Engineer: The target is lysozyme, an enzyme that cleaves bacterial cell walls. Its site spans helices and loops and includes several arginines and lysines.

The target sequence is MKTSGEGIALIKKFEGCKLDAYRCSADVWTIGFGTTKGVKEGDACTQDEAEALLADDLYKFEKIIHKQINVPLKQNEFDALVSWVYNLGGGNLKESTLLRRINDNTDSSRGDIPHQIKRWNRAGGKVLDGLIRRREAEALLWQGREWDHV

The starting minibinder is NLTDKEIDEIKKKLEKERNSPAAELLDNYQKFIMTKDKKEKKKYRKKAMKANKKVIEVYEKALKKVPEESLEKFPRVIDEYAGLLDMKEKLEKN

Backbone model:
Amino acid sequence: MKTSGEGIALIKKFEGCKLDAYRCSADVWTIGFGTTKGVKEGDACTQDEAEALLADDLYKFEKIIHKQINVPLKQNEFDALVSWVYNLGGGNLKESTLLRRINDNTDSSRGDIPHQIKRWNRAGGKVLDGLIRRREAEALLWQGREWDHV
Amino acid sequence: NLTDKEIDEIKKKLEKERNSPAAELLDNYQKFIMTKDKKEKKKYRKKAMKANKKVIEVYEKALKKVPEESLEKFPRVIDEYAGLLDMKEKLEKN
């Protein structure tokens, strides 16, 4: 399964895009929506090139989901998880109650999934309002609800 | 020293008891940061503060069962508790 245009739109909303190479907070040359491979000072890309780079970068996160999720997913559910794993990493998914609820796949477990998505809102022990907004958007997408107002 | 079984039982009980008040907290905090109406914003702040206190109490109850030498076995619980205290401070400043 591949990330749909709606999933890409959610990621774009929260990752931002820069068409000229910049140094990220880890002091690594970065372009587009967060691509670092092969990027050097003075590099530039078009919006279409940045989106193609994003789609290529998503492939490994899509694989992480296929590896860890043992139940069928709807497209919107897959898209929400790709955005979540893109931001939080496969290690966090592996250790999460979120993963256990998804794989249990009971009505009760599924009802808890939006909360388990939203639970992940901290960096360094601090709650970040930007992460709360992003997790809310991902939880709405998981439910097949509109999220662009977040 | 806690056994692996005792550690798992503490984590499992905490997970069950936190779920409802933590969901209430996040719902009301999200509404608080998104709402522009001054009166409704104040209402959501109060609801979030009340829910946050409940979640803090659940975490403190669980952590009381953990001797200091076993705290290293609960890194995620400690991180979440720190987040609840940070949330309390944020809500009290407004």

Analyst: All structures and binding effects here are computed, not measured. The binder meets the site mainly through helices 1 and 4. It has 94 residues, and every target residue we discuss is numbered 95 or higher.

Engineer: How does aspartate in place of Glu15, with isoleucine in place of Leu26, look for binding?

Analyst: Very promising: predicted binding improves greatly. On helix 1, the shorter Asp15 keeps the hydrogen bond to target Thr97 and the salt bridge to Arg119, and adds a bridge to Arg101. Ile26 rests against Lys118, as leucine does. Helix 4 also gains contacts with target Gly125. The extra charge pairing may help, but neither mutation is isolated. Both carry forward.

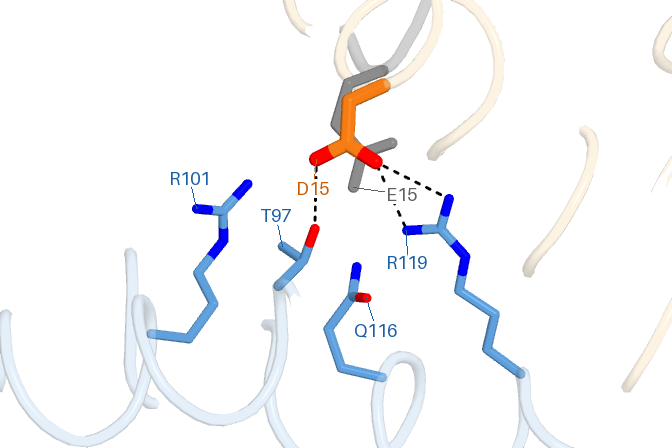
Aspartate (orange) in place of Glu15 (gray), with target Thr97, Arg101, Gln116 and Arg119 in blue. Dashes in these pictures mark polar contacts in a single prediction; some don't hold up in repeat predictions, and the text doesn't count them.

Engineer: Compare threonine in place of Ala22, plus isoleucine in place of Met87, with the best design so far.

Analyst: Binding is expected to be much weaker. Thr22 presses against target His115, which alanine only grazes, and Ile87 on helix 4 keeps methionine's contact with Val127. Asp15 and Arg18 lose contacts with Arg119, while Asn19 and Ile26 gain others. No clear cause emerges.

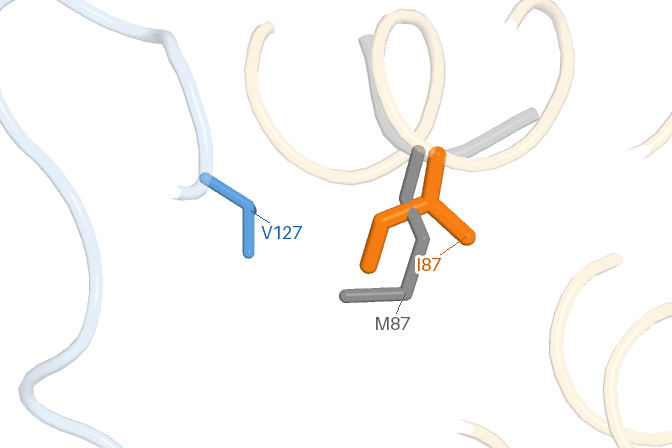
Isoleucine in place of Met87, with target Val127.

Engineer: Does methionine in place of Ala23, with glutamate in place of Asp79, tend to improve or spoil binding?

Analyst: It is predicted to spoil it badly. Ala23 lies against target His115, while Asp79 on helix 4 pairs with Arg122 and hydrogen-bonds to the Gly125 backbone. Longer side chains may not fit, but the mutant has no reliable pose to show that.

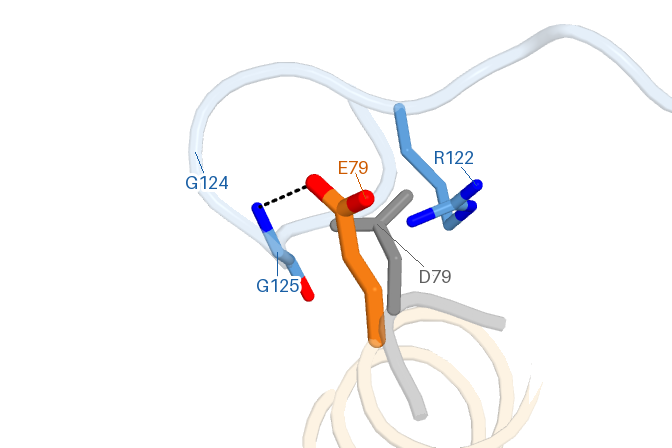
Glutamate in place of Asp79, with target Arg122, Gly124 and Gly125.

Engineer: How do tryptophan in place of Arg18 and tyrosine in place of Gly83 look?

Analyst: Poor; modelled binding deteriorates sharply. Arg18 hydrogen-bonds to target His115, and Gly83 on helix 4 makes a backbone-to-backbone hydrogen bond with Gly125. So close an approach may leave no room for a ring, though the new contacts are uncertain.

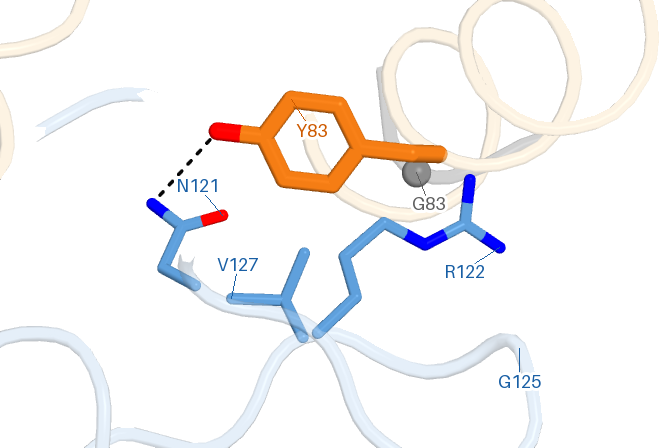
Tyrosine in place of Gly83, with target Asn121, Arg122, Gly125 and Val127.

Engineer: Give the expected outcome of leucine in place of Asp15 and glutamate in place of Ile26.

Analyst: Predicted binding falls far below the best design so far. No dependable pose emerges, but leucine cannot make aspartate's salt bridges, and glutamate puts a charge where isoleucine offers target Lys118 a nonpolar surface.

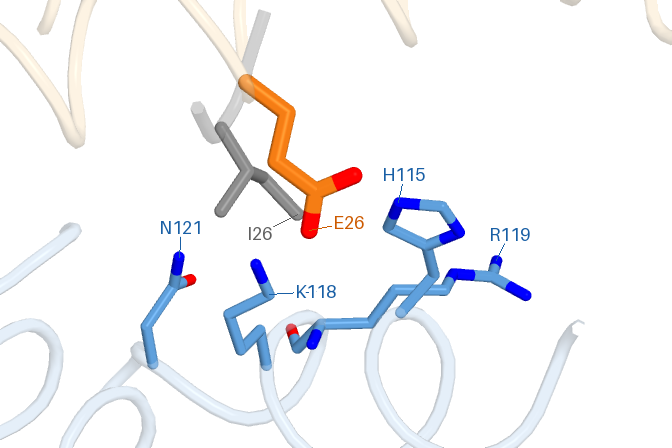
Glutamate in place of Ile26, with target His115, Lys118, Arg119 and Asn121.

Engineer: Do leucine in place of Asp15 and histidine in place of Asn19 help or hurt?

Analyst: They hurt severely in the prediction. The acid between target Arg101 and Arg119 is gone again, and histidine may not reproduce the polar contacts of Asn19 near Asp112. That is inference, since the mutant cannot be placed with confidence.

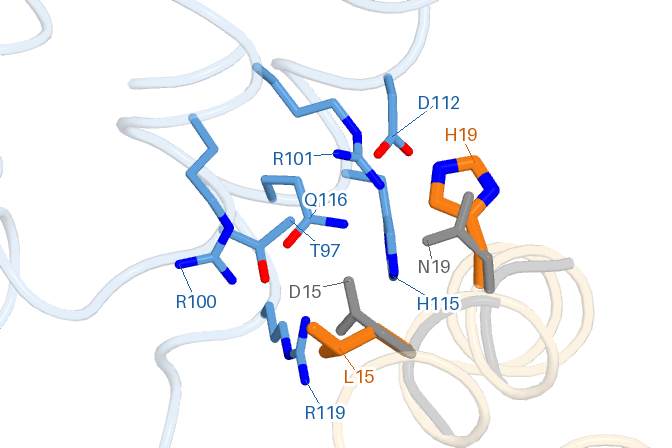
Leucine in place of Asp15 and histidine in place of Asn19, laid onto the earlier pose, with target Thr97, Arg101, Asp112, Gln116 and Arg119.

Engineer: How does threonine in place of both Ala23 and Asp79 look?

Analyst: Poor, with a large computed loss of binding. The pose is unresolved. Threonine adds a branch beside target His115 and lacks the charge to pair with Arg122, and either could matter.

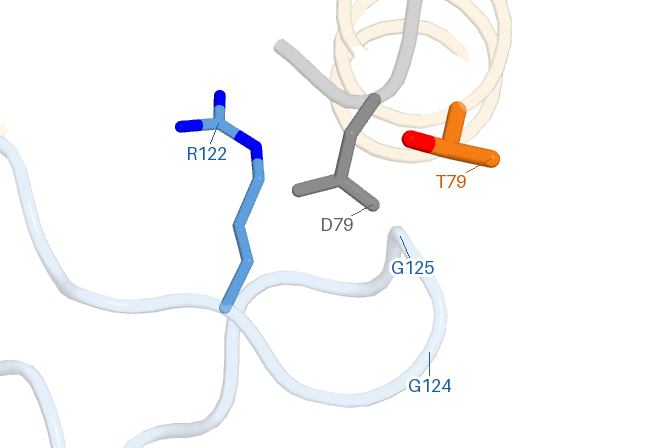
Threonine in place of Asp79, with target Arg122, Gly124 and Gly125.

Engineer: Report on leucine in place of Ile26 with asparagine in place of Asp86.

Analyst: Expected binding is greatly impaired. Leu26 still meets target Lys118, and Asn86 on helix 4 still touches Lys126 and hydrogen-bonds to the Val127 backbone. However, Ile33 loses its packing against Asp129 and Ile132, and Ala82 against Gly125. A subtle shift, or the missing charge near Lys126, may be responsible.

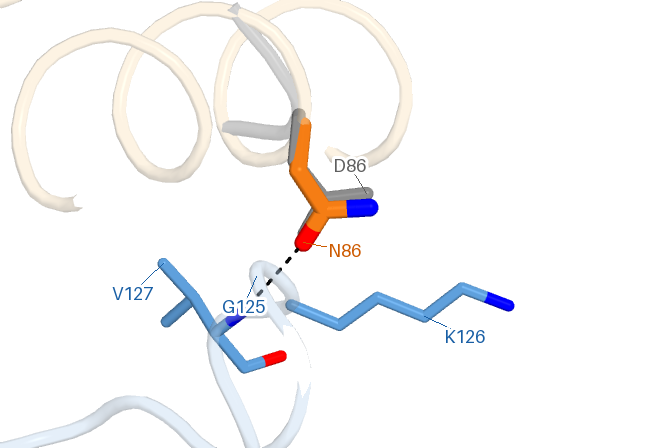
Asparagine in place of Asp86, with target Gly125, Lys126 and Val127.

Engineer: Does tyrosine in place of both Asp15 and Asp86 improve or spoil binding?

Analyst: It is expected to spoil it heavily. Two small acids, one by target Arg101 and one by Lys126, become bulky neutral rings. Both size and charge may be at fault, though no trustworthy pose confirms it.

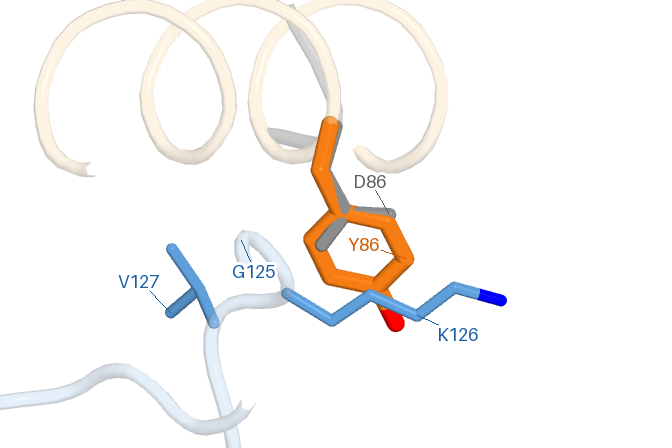
Tyrosine in place of Asp86, laid onto the earlier pose, with target Gly125, Lys126 and Val127.

Engineer: How about leucine in place of Ala23 and aspartate in place of Glu80?

Analyst: Poor; predicted binding drops steeply. Glu80 on helix 4 bridges to target Arg119 and leans on Arg122. Aspartate may fall short of them, and leucine may crowd His115, but the geometry is uncertain.

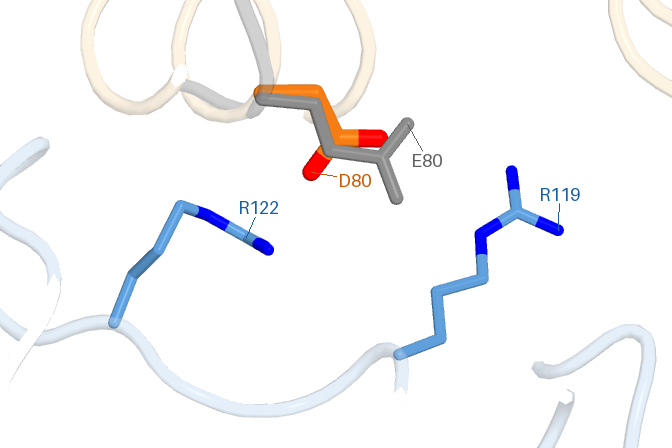
Aspartate in place of Glu80, laid onto the earlier pose, with target Arg119 and Arg122.

Engineer: What is expected from methionine in place of Asn19 and lysine in place of Asp79?

Analyst: Much weaker computed binding than the best design so far, with no settled pose. Methionine lacks asparagine's hydrogen-bonding amide, and lysine plausibly turns the attraction to target Arg122 into repulsion.

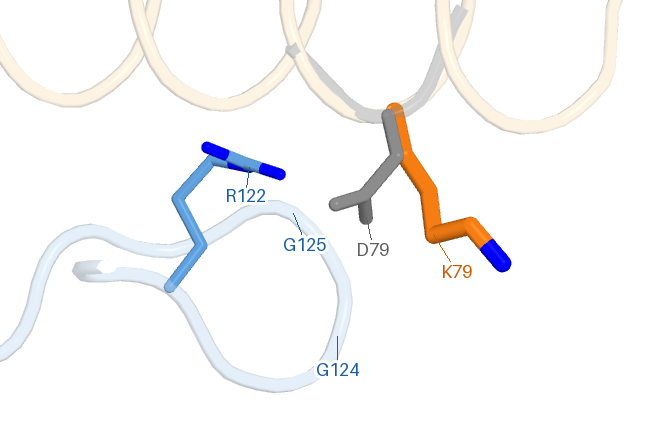
Lysine in place of Asp79, laid onto the earlier pose, with target Arg122, Gly124 and Gly125.

Engineer: Do glycine in place of Arg18 and glutamate in place of Lys90 help or harm?

Analyst: They harm predicted binding greatly. Glycine removes a positive charge near target Arg119, but also the side chain touching it, and may loosen helix 1. Glutamate cannot donate lysine's hydrogen bond from helix 4 to the Val127 backbone. Without a credible pose, these remain possibilities.

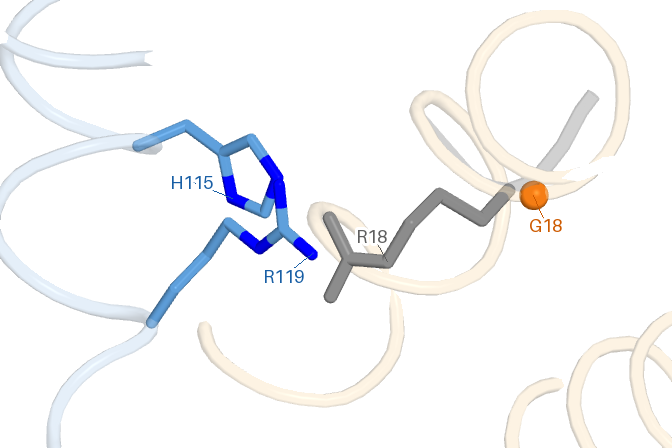
Glycine in place of Arg18, with target His115 and Arg119.

Engineer: How do methionine in place of Ala23 and leucine in place of Ile26 look?

Analyst: Poor; modelled binding is far worse. Both keep their target partners, His115 and Lys118, but Gln30 loses Ile132 and Ala82 loses Gly125. That last contact disappears in both mutants that restore Leu26, hinting that isoleucine helps seat the binder.

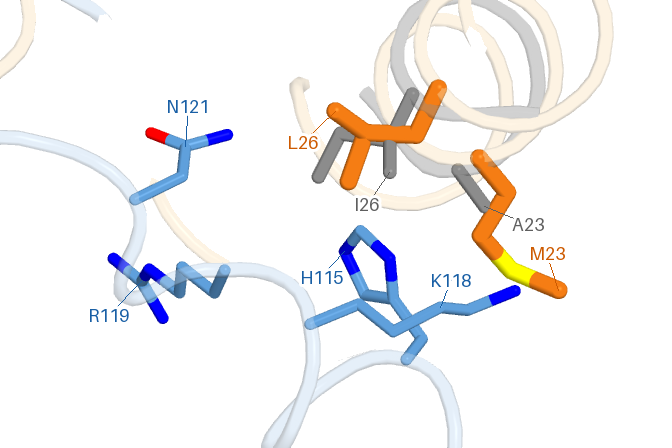
Leucine in place of Ile26 and methionine in place of Ala23, with target His115, Lys118, Arg119 and Asn121.

Engineer: Give the outcome for glutamate in place of Ile26 and valine in place of Ala82.

Analyst: Binding is predicted to be strongly impaired. Glutamate may disrupt the packing against target Lys118 despite its opposite charge, and valine may be too large where alanine meets Gly125. The mutant's own contacts are unclear.

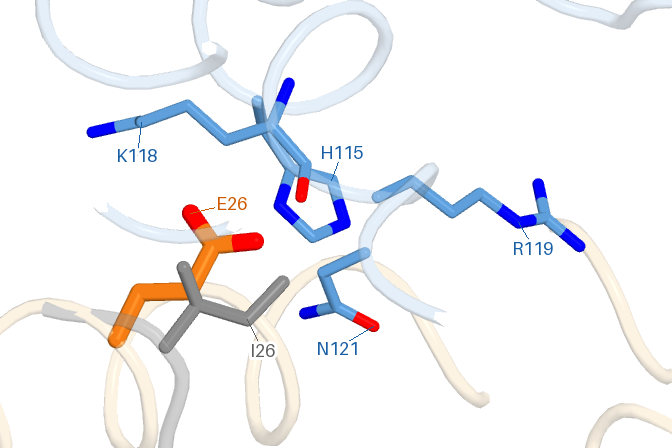
Glutamate in place of Ile26, laid onto the earlier pose, with target His115, Lys118, Arg119 and Asn121.

Engineer: Does glutamate in place of Ala22, with isoleucine in place of Val66, improve or spoil binding?

Analyst: It is predicted to improve it. Where alanine hardly reaches target His115, Glu22 hydrogen-bonds to it, forms a salt bridge with Arg119 and lies against both. Position 66, in a loop, has no lasting target contact either way, so Glu22 is the likelier contributor, though it is not isolated. Asp15 gives up its Arg119 bridge, and the other surrounding changes also match the Thr22 mutant, so those alone explain neither result. Both mutations carry forward.

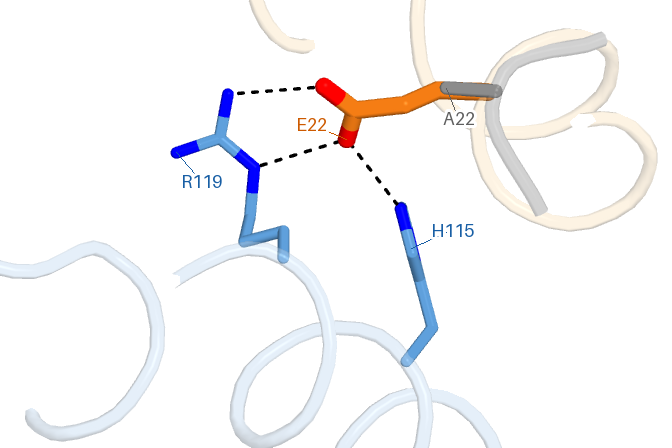
Glutamate in place of Ala22, with target His115 and Arg119.

Engineer: How do leucine in place of Arg18 and asparagine in place of Lys90 look?

Analyst: Poor; predicted binding deteriorates greatly from the best design so far. Leu18 removes the like charge beside target Arg119 but only brushes it, and the shorter Asn90 loses the hydrogen bond to Val127. Asp15 switches from Arg101 to Arg100, and Asn19 loses its bonds to Asp112 and His115. These losses seem to outweigh any relief from repulsion.

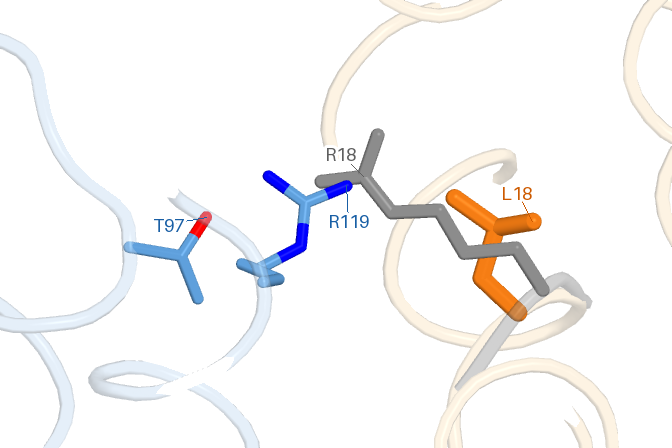
Leucine in place of Arg18, with target Thr97 and Arg119.

Engineer: Which design is best overall?

Analyst: The one carrying Asp15, Glu22, Ile26 and Ile66. Its interface is confidently modelled, and its predicted binding is far better than the starting design's.

Its sequence is NLTDKEIDEIKKKLDKERNSPEAELIDNYQKFIMTKDKKEKKKYRKKAMKANKKVIEVYEKALKKIPEESLEKFPRVIDEYAGLLDMKEKLEKN

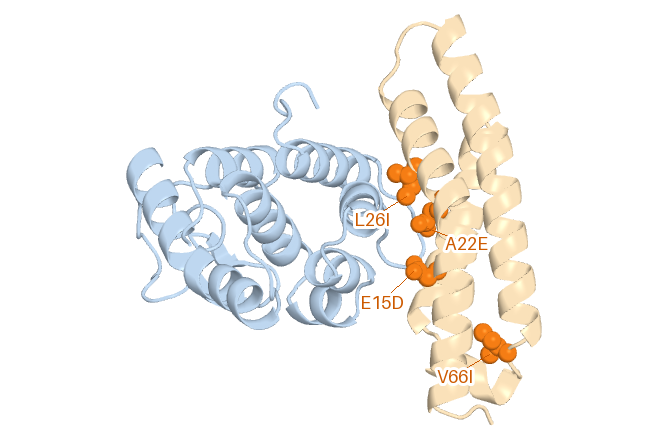
The final complex, with the target pale blue, the binder pale orange and side chains that differ from the start as orange spheres.

Engineer: What does this target want from a binder?

Analyst: The predictions favor acids facing the target's arginines: Asp15 at Arg101, Glu22 and Glu80 at Arg119, and Asp79 at Arg122. They also favor nonpolar Ile26 against Lys118, polar Asn19 by Asp112 and His115, and small residues at binder positions 23, 82 and 83. On helix 4, Asp79, Gly83, Asp86 and Lys90 hold the backbone of the target's loop at Gly125 and Val127 through hydrogen bonds.

Because the mutations come in pairs, each preference is an inference. With that limit, the predictions argue against adding bulk at the close approaches, neutralizing or reversing the acids, assuming aspartate and glutamate are interchangeable, or replacing the binder's Arg18 and Lys90 merely because the site is positively charged.